# Editing a nanobody against a PRC-barrel domain protein

The target is a PRC-barrel domain-containing protein from a Euryarchaeota archaeon.

Target sequence: MRELQRRWRNTIRIDEKLYAPDELRDRAVLDNDGADIGNVIGLVKLKRTYKGLVIRPHFRMKTKYNLPETIIVPVGQLSRTTARLDEIILKCSAKRLTTLPSYLKLNSNDVSFDDE

Starting nanobody, numbered sequentially along the chain: QVQLVESGGGLVQAGGSLRLSCAASGNISDLRTMGWYRQTPGSQRELVATIGSLGNTYAGNTNYVDSVKGRFTISGDNAKNTVYLQMSSLKPEDTAVYYCNLLNWDWDDPDPDNYWGQGTQVTVSS

Predicted starting complex, target first:
């Protein structure tokens, strides 16, 4: 039981697939219209489960939407991955991201690829 | 459930200042967006300003409608789940009912819960 729970807690579900943290490193993140937002640079882990992605938006997206240097995307916003490159597709538009709280200050234990 | 209590509205001369407050209570998410909208009779509610929060950490991402930039400032006290709108250089066209808004985001659910205050009247006389 405890070992199975650790395995599930060390993965992120996107649609029907489970991913280890290192499989998500540097993956492209696209909005629901296919716009390339940026790349995964970390994960948010709270209470021993992964809750979201930390993304560095591309410069073009930062200027177009006035986004910060990093943003947090909760796992509930993740729709699916693409078959060939496992790009991550969001359920929301890039514009919608401006209404999400920016991630600014969490403990180092809460944000990292350390658990990979 | 979430309750929002606005305060600070009233009558003020053009060029004057007001400070609105909105205190949220109840089941407040770690992920939330709070802000202010305003409405005049016969029009839809329009965004004025928003601010995002994560837990007790001030997120710092703010958005303003262009007509209030440089005059209005939104800020928050996340430990109290309270946001403030400092309105300066007020103009008669700022006259409206101002509504507090809270979006309660969930880590797992893509659709936030949306809450509104009762509104507070701001009247700017010339």
């Amino acid at each position: 039981m405890r070992e199975l729970q650790r395995r599930w807690r060390n993965t992120i579900r996107i649609d029907e697939k489970l991913y280890a943290p290192d499989e998500l490193r540097d993956r492209a993140v696209l909005d629901n219209d296919g716009a390339d937002i940026g790349n995964v640079i970390g994960l948010v882990k709270l209470k021993r489960t992964y809750k979201g992605l930390v993304i560095r938006p591309h410069f073009r997206m930062k200027t177009k939407y006035n986004l910060p240097e990093t943003i947090i995307v909760p796992v509930g916003q993740l729709s699916r991955t693409t078959a060939r490159l496992d790009e991550i597709i969001l359920k929301c538009s890039a514009k919608r991201l401006t209404t999400l709280p920016s991630y600014l200050k969490l403990n180092s234990n809460d944000v990292s690829f350390d658990d990979e | 459930q979430v309750q929002l209590v606005e305060s600070g509205g009233g009558l003020v001369q053009a060029g004057g200042s007001l400070r609105l407050s909105c205190a949220a209570s109840g089941n407040i998410s770690d992920l939330r967006t709070m802000g202010w909208y305003r409405q005049t009779p016969g029009s839809q509610r329009e965004l004025v300003a928003t601010i995002g929060s994560l837990g007790n950490t001030y997120a710092g991402n703010t958005n303003y409608v262009d007509s209030v930039k440089g005059r209005f400032t939104i800020s928050g006290d996340n430990a109290k789940n309270t946001v403030y709108l400092q309105m300066s250089s007020l103009k008669p066209e700022d006259t409206a009912v101002y509504y507090c808004n809270l979006l309660n985001w969930d880590w797992d659910d893509p659709d936030p819960d949306n809450y509104w205050g009762q509104g507070t009247q701001v009247t700017v006389s010339s």

All structures here are computed, so every effect on binding is a prediction rather than a measurement.

## 1. Positions 30 and 111

Changing the nanobody's aspartate 30 to lysine in CDR1 and aspartate 111 to tyrosine in CDR3 raises predicted affinity, and this variant becomes the running best. Neither position holds a steady contact before or after, so any explanation is indirect. Elsewhere, binder Leu54 gains target Phe113 and framework Asn61 gains target Pro68, while binder Trp107 loses target Leu46. Shedding negative charge may suit the target's acidic tail.

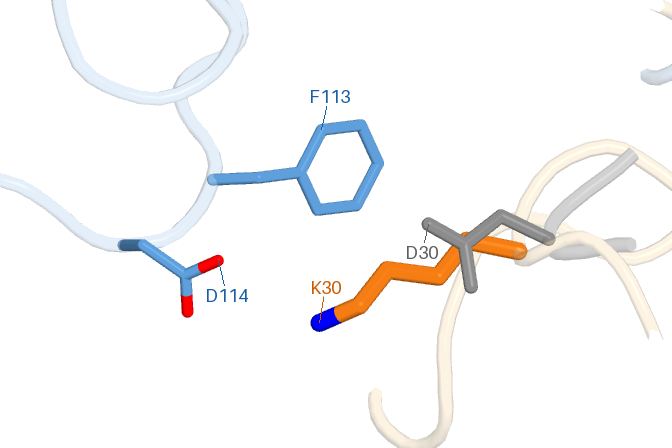
Aspartate 30 to lysine, with the old side chain gray, the new one orange, and target Phe113 and Asp114 blue. Here and below, any dashes link polar atoms that lie close in one sampled model; the description keeps to bonds found in a majority of the models.

## 2. Positions 58 and 107

With tyrosine 58 to asparagine in CDR2 and tryptophan 107 to phenylalanine in CDR3, the variant ranks far lower and has no reliable placement. In the running best, binder Tyr58 lies against target Tyr103 and Phe113. Binder Trp107 nestles among target Val44, Lys51, Ile72, Pro74 and Phe113, pairing its backbone with those of Val75 and Gly76. Both replacements probably cover too little of these largely nonpolar surfaces.

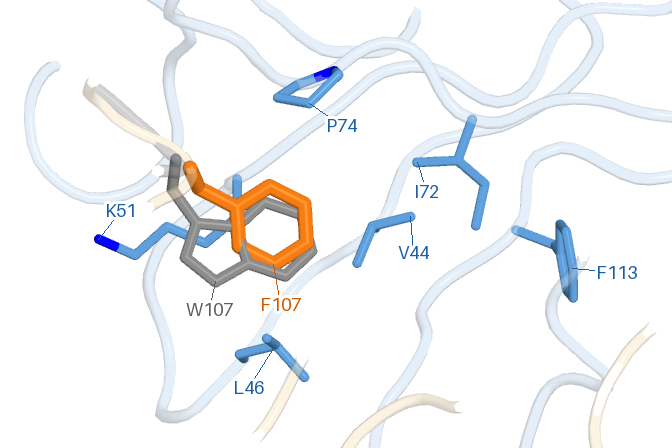
Tryptophan 107 to phenylalanine among target Val44, Leu46, Lys51, Ile72, Pro74 and Phe113.

## 3. Positions 31 and 110

Leucine 31 to glutamate in CDR1 and proline 110 to leucine in CDR3 are predicted to diminish binding sharply. Binder Leu31 had rested on target Pro74 and Pro101, while binder Pro110 met target Lys91 and hydrogen-bonded through its backbone to Gln77. A carboxylate against proline rings is plausibly costly, but the variant's pose is too uncertain to assign blame.

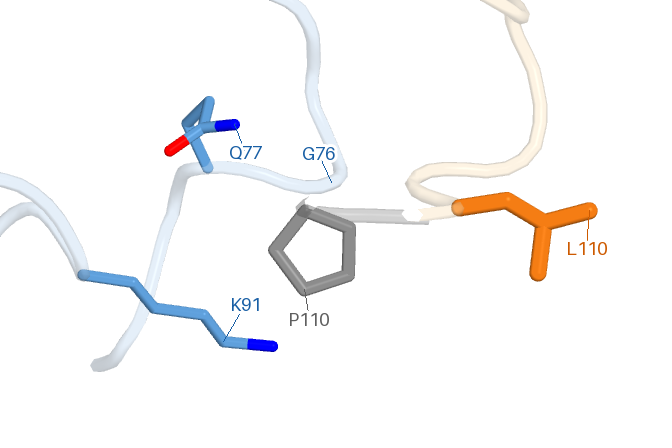
Proline 110 to leucine, overlaid on the earlier pose, with target Gly76, Gln77 and Lys91.

## 4. Positions 105 and 110

Two CDR3 edits, tryptophan 105 to glutamine and proline 110 to alanine, are predicted to boost binding greatly, and both are carried forward. Binder Trp105 had engaged target Thr99 and Leu100, whereas Gln105 sits against target Pro74 and Pro101. Binder Ala110 keeps the backbone hydrogen bond to target Gln77 and leans on that residue instead of Lys91.

The pose shifts, bringing binder Tyr111 onto target Cys92 and Arg96, and binder Leu54 onto target Val111. Some contacts go, including the hydrogen bond from binder Thr33 to target Thr99. A slimmer, less constrained loop may let the whole nanobody seat better, though neither edit can be credited alone.

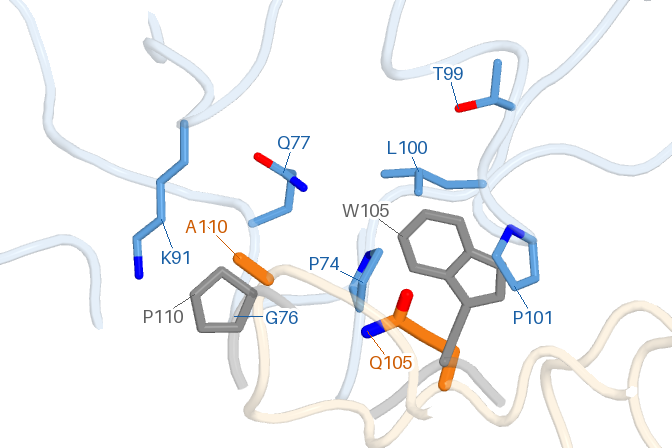
Tryptophan 105 to glutamine and proline 110 to alanine, with target Pro74, Gln77, Lys91, Thr99 and Pro101.

## 5. Positions 110 and 111

Reverting alanine 110 to proline and tyrosine 111 to aspartate makes predicted affinity fall steeply. Binder Ala110 had held target Gln77, and binder Tyr111 had covered target Cys92, Arg96 and Leu100. No dependable pose remains, which suggests that Gln105 cannot sustain the new arrangement without one or both of them.

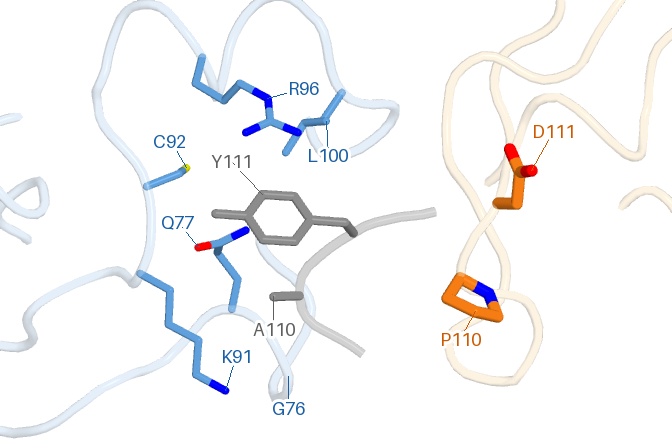
Alanine 110 to proline and tyrosine 111 to aspartate, overlaid on the earlier pose, with target Gln77, Cys92, Arg96 and Leu100.

## 6. Positions 103 and 109

Leucine 103 to serine and aspartate 109 to glutamate, both in CDR3, are expected to hurt badly. Binder Leu103 presses against target Pro101, which serine hardly reaches. Either acid at 109 only grazes target Pro74, Gly76 and Gln77, so lost hydrophobic bulk at 103 seems the likelier cause.

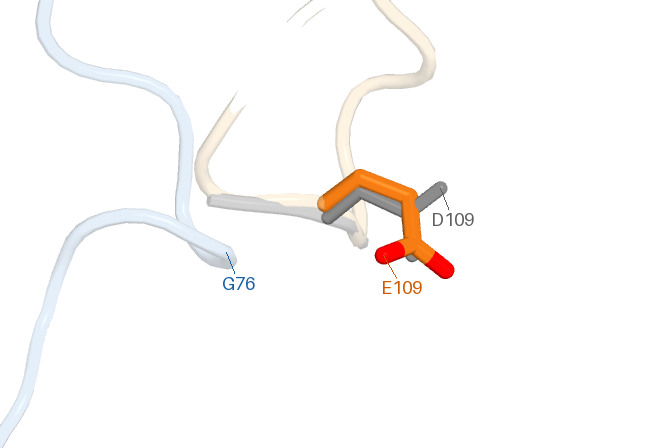
Aspartate 109 to glutamate beside target Gly76.

## 7. Positions 55, 107 and 110

This variant combines glycine 55 to leucine in CDR2 with tryptophan 107 to phenylalanine and alanine 110 to asparagine, and ranks far lower. Binder Gly55 had only brushed target Phe113, but the other positions anchored CDR3 along target Pro74 to Gln77. Shrinking the indole is again a suspect, although without a trustworthy pose the cause stays open.

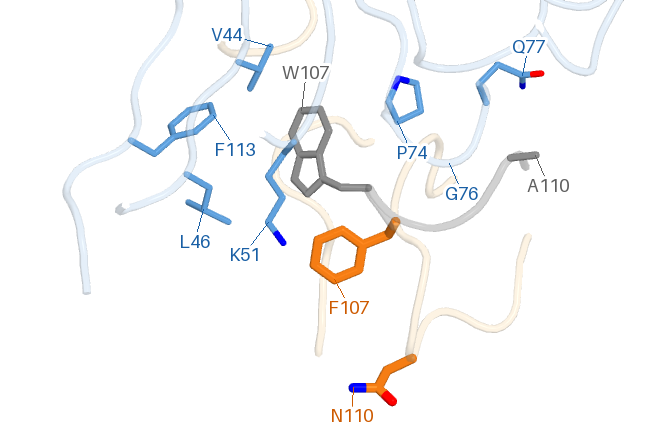
Tryptophan 107 to phenylalanine and alanine 110 to asparagine, overlaid on the earlier pose, with target Val44, Lys51, Pro74 and Gln77.

## 8. Positions 52, 59 and 109

Glycine 52 to alanine and alanine 59 to tyrosine in CDR2, together with aspartate 109 to lysine, are expected to help, and all three enter the running best. Binder Ala52 reaches target Pro101, where glycine made no steady contact, and binder Tyr58 gains target Leu106. Binder Tyr59 only skims target Tyr103, and binder Lys109 stays as peripheral as the aspartate. A methyl filling a small gap is an attractive explanation, but the charge reversal could also contribute.

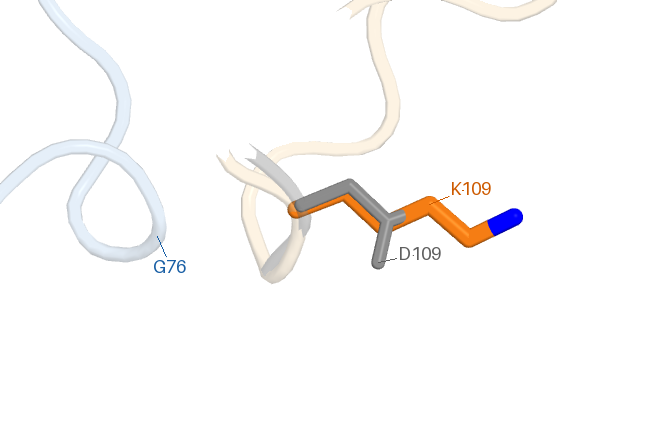
Aspartate 109 to lysine beside target Gly76.

## 9. Positions 55 and 108

After glycine 55 to serine and, in CDR3, aspartate 108 to valine, predicted affinity falls sharply. Binder Asp108 had formed a salt bridge with target Lys51, which valine cannot replace. Binder Ser55 gains target Phe113 and CDR3 picks up target Lys91, but binder Lys30, Leu31 and Leu54 lose target Phe113, Ile72 and Val111, respectively. The lost charge pair and packing apparently outweigh the gains.

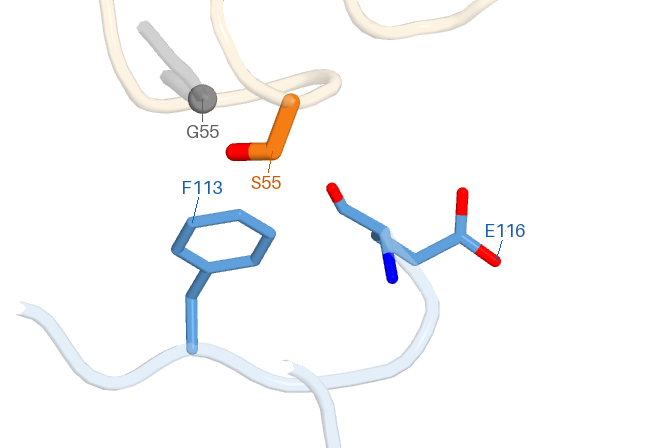
Glycine 55 to serine near target Phe113 and Glu116.

## 10. Positions 31 and 58

Pairing leucine 31 to glutamate with tyrosine 58 to histidine is predicted to diminish binding greatly. Binder Leu31 had bridged target Ile72 and Pro101; in the shifted pose, glutamate lies on target Leu46 near Asp115, which probably repels it. Binder His58 gives up the tyrosine's contacts with target Leu106 and Asn107, and binder Lys30 loses its salt bridge to target Asp115.

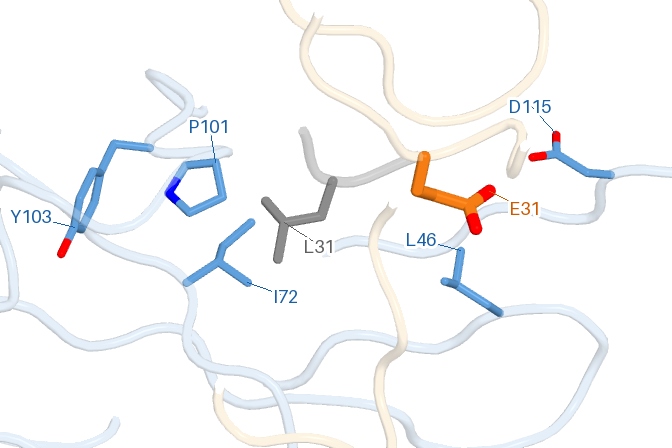
Leucine 31 to glutamate, with target Leu46, Ile72, Pro101 and Asp115.

## 11. Positions 31, 52 and 103

The variant carrying leucine 31 to phenylalanine, alanine 52 to glycine and leucine 103 to arginine ranks much lower. Binder Phe31 keeps the leucine's partners and adds target Pro74, but binder Gly52 loses target Pro101. Binder Arg103, like the leucine, scarcely reaches target Thr99. Binder Lys30, Leu54 and Tyr58 also lose packing, so the combination may unsettle the fit of CDR1 and CDR2.

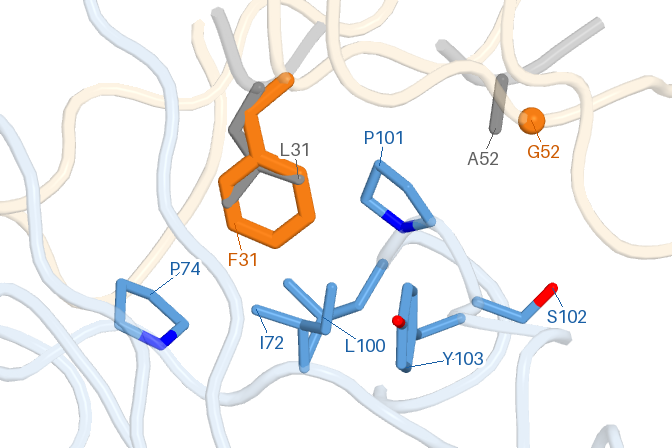
Leucine 31 to phenylalanine and alanine 52 to glycine, with target Ile72, Pro74 and Pro101.

## 12. Positions 59, 107 and 111

Tyrosine 59 to alanine, tryptophan 107 to phenylalanine and tyrosine 111 to aspartate are together expected to hurt severely. Binder Tyr59 was marginal, but Trp107 filled the site around target Val44, Ile72 and Pro74, and binder Tyr111 covered target Cys92 and Arg96. As with the earlier Phe107 variants, no convincing pose emerges. That pattern implicates the smaller ring, though it never appears alone.

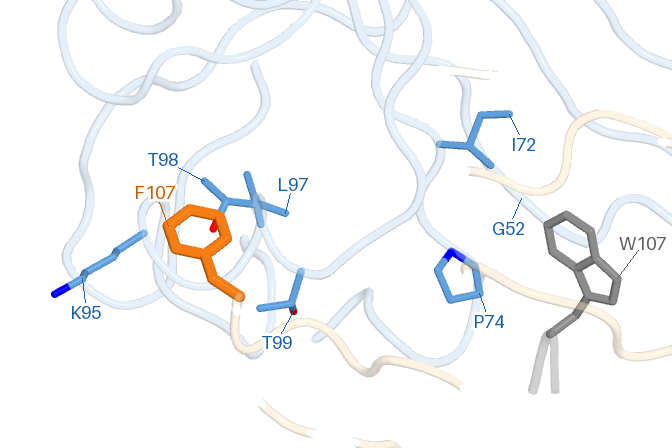
Tryptophan 107 to phenylalanine, overlaid on the earlier pose, with target Gly52, Ile72, Pro74 and Thr99.

## 13. Positions 59 and 110

With tyrosine 59 to tryptophan and alanine 110 to glycine, predicted affinity falls. Binder Trp59 merely brushes target Leu104. Binder Gly110 retains the backbone hydrogen bond to target Gln77 but loses the packing there, and binder Tyr111 leaves target Cys92. Although binder Leu103 gains target Pro101, removing the methyl may loosen this end of CDR3.

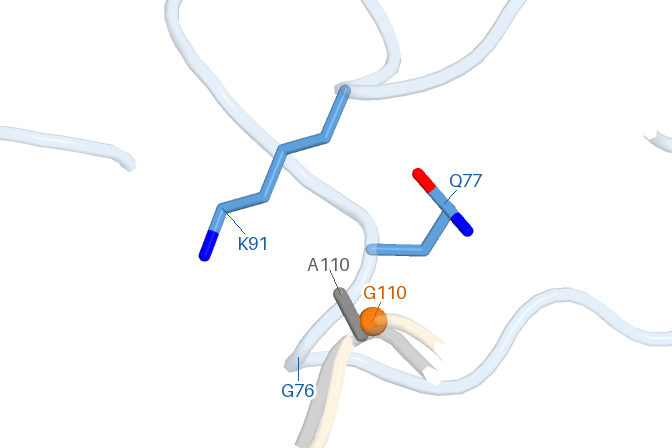
Alanine 110 to glycine near target Gly76, Gln77 and Lys91.

## 14. Positions 33, 54 and 59

Threonine 33 to glutamate in CDR1, with leucine 54 to methionine and tyrosine 59 to leucine in CDR2, gives a variant that ranks far lower. Binder Leu54 had fitted among target Ile72, Tyr103, Val111 and Phe113; methionine keeps only Phe113 and loses the backbone hydrogen bond to Tyr103. The pose moves, and binder Lys30 and Leu31 lose contacts too. Leucine's branched shape may matter, though the new charge at 33, on the fringe of target Pro101, could share the blame.

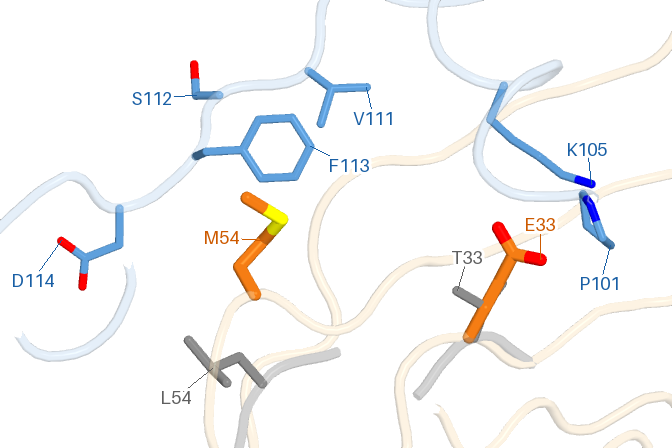
Leucine 54 to methionine and threonine 33 to glutamate, with the old binder overlaid on the new pose, near target Pro101, Val111 and Phe113.

## 15. Positions 59 and 103

Tyrosine 59 to valine and leucine 103 to methionine leave predicted affinity essentially unchanged, and the running best stands. Binder Val59 only grazes target Lys105, while binder Met103 settles against target Pro101. Unless the effects cancel, position 59 does not need a ring and 103 accepts another hydrophobic chain.

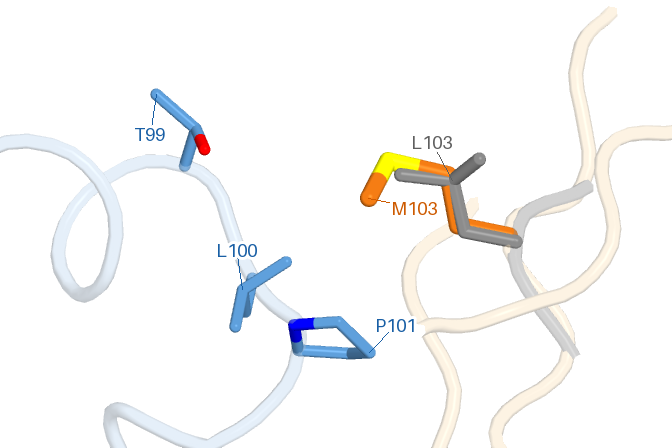
Leucine 103 to methionine beside target Thr99, Leu100 and Pro101.

## 16. Positions 54 and 55

Changing leucine 54 to tyrosine and glycine 55 to leucine is predicted to diminish binding. Binder Tyr54 keeps target Ile72 and finds Leu104, but gives up Tyr103, Val111 and Phe113. Binder Leu55 makes no lasting contact. The enlarged loop seems to fit this hydrophobic patch less well, even though binder Leu103 gains target Pro101.

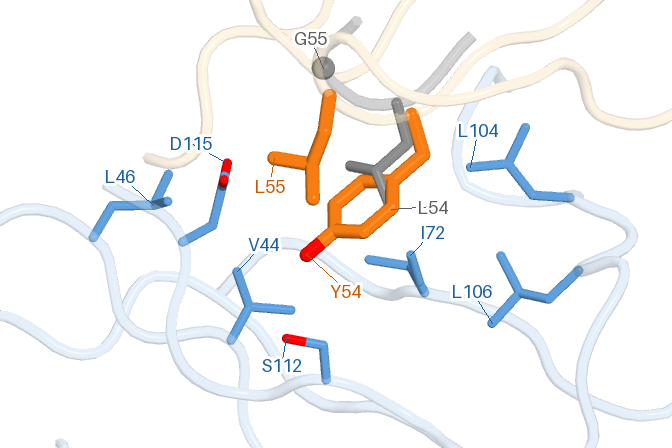
Leucine 54 to tyrosine and glycine 55 to leucine, with target Val44, Leu46, Ile72 and Leu104.

## 17. Positions 58, 59 and 111

With tyrosine 58 to glycine, tyrosine 59 to leucine and tyrosine 111 to serine, predicted affinity falls a long way. The pose shifts, and none of the new residues holds a steady contact. Binder Tyr58 had covered target Leu106 and Asn107, and binder Tyr111 target Cys92 and Arg96, so these rings are probably missed more than the peripheral one at 59.

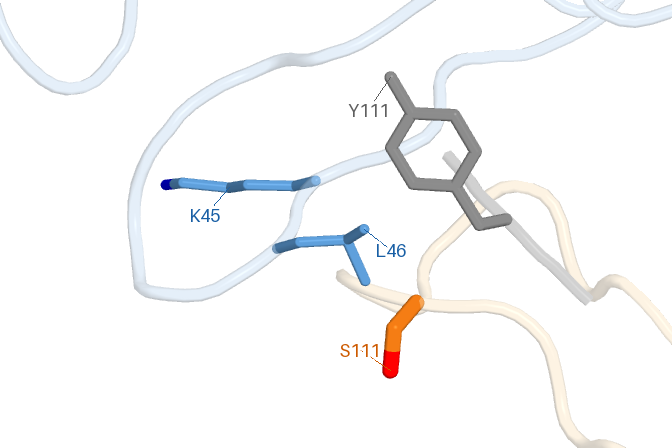
Tyrosine 111 to serine, with the old binder overlaid on the new pose, near target Lys45 and Leu46.

## What this target wants from a binder

The overall best is variant 8, which also carries the edits of variants 1 and 4. It ranks far higher than the start, and its interface is predicted with confidence.

Final sequence: QVQLVESGGGLVQAGGSLRLSCAASGNISKLRTMGWYRQTPGSQRELVATIASLGNTYYGNTNYVDSVKGRFTISGDNAKNTVYLQMSSLKPEDTAVYYCNLLNQDWDKAYPDNYWGQGTQVTVSS

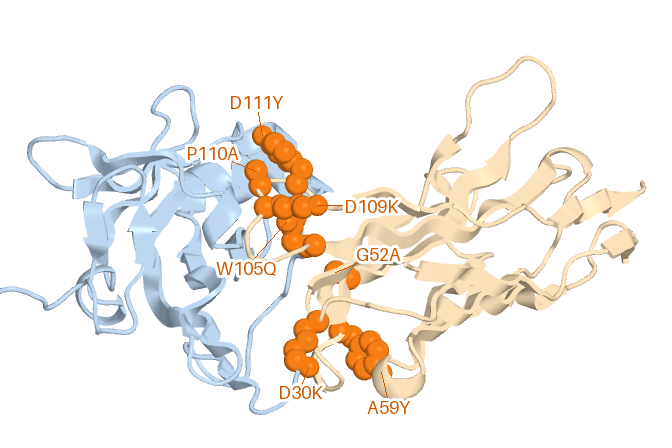
The final complex, with the target pale blue, the binder pale orange and side chains that differ from the start as orange spheres.

In CDR3, the predictions favor tryptophan at 107, set against target Val44, Lys51, Gly52, Ile72 and Pro74 with its backbone bonded to Val75 and Gly76. Around it they favor glutamine at 105 on target Pro74, alanine at 110 on target Gln77, and tyrosine at 111 over target Cys92 and Arg96.

The target's nonpolar surface around Ile72, Pro101, Tyr103 and Phe113 appears to suit aliphatic side chains, supplied by binder Leu31, Ala52 and Leu54. Binder Tyr58 extends that cover to target Leu106, while the backbones of binder Ser53, Leu54 and Asn61 hydrogen-bond along target Ser102 and Tyr103. Favored charges are complementary: binder Lys30 with target Asp115 and Glu116, and binder Asp108 with target Lys51. Binder positions 59 and 109 make little direct contact.

The predictions disfavor an acid at 31, a polar or charged residue at 103, added bulk at 54 and 55, loss of the acid at 108, and smaller replacements for the aromatics at 58, 107 and 111. Because every variant combines edits, each of these preferences remains an inference.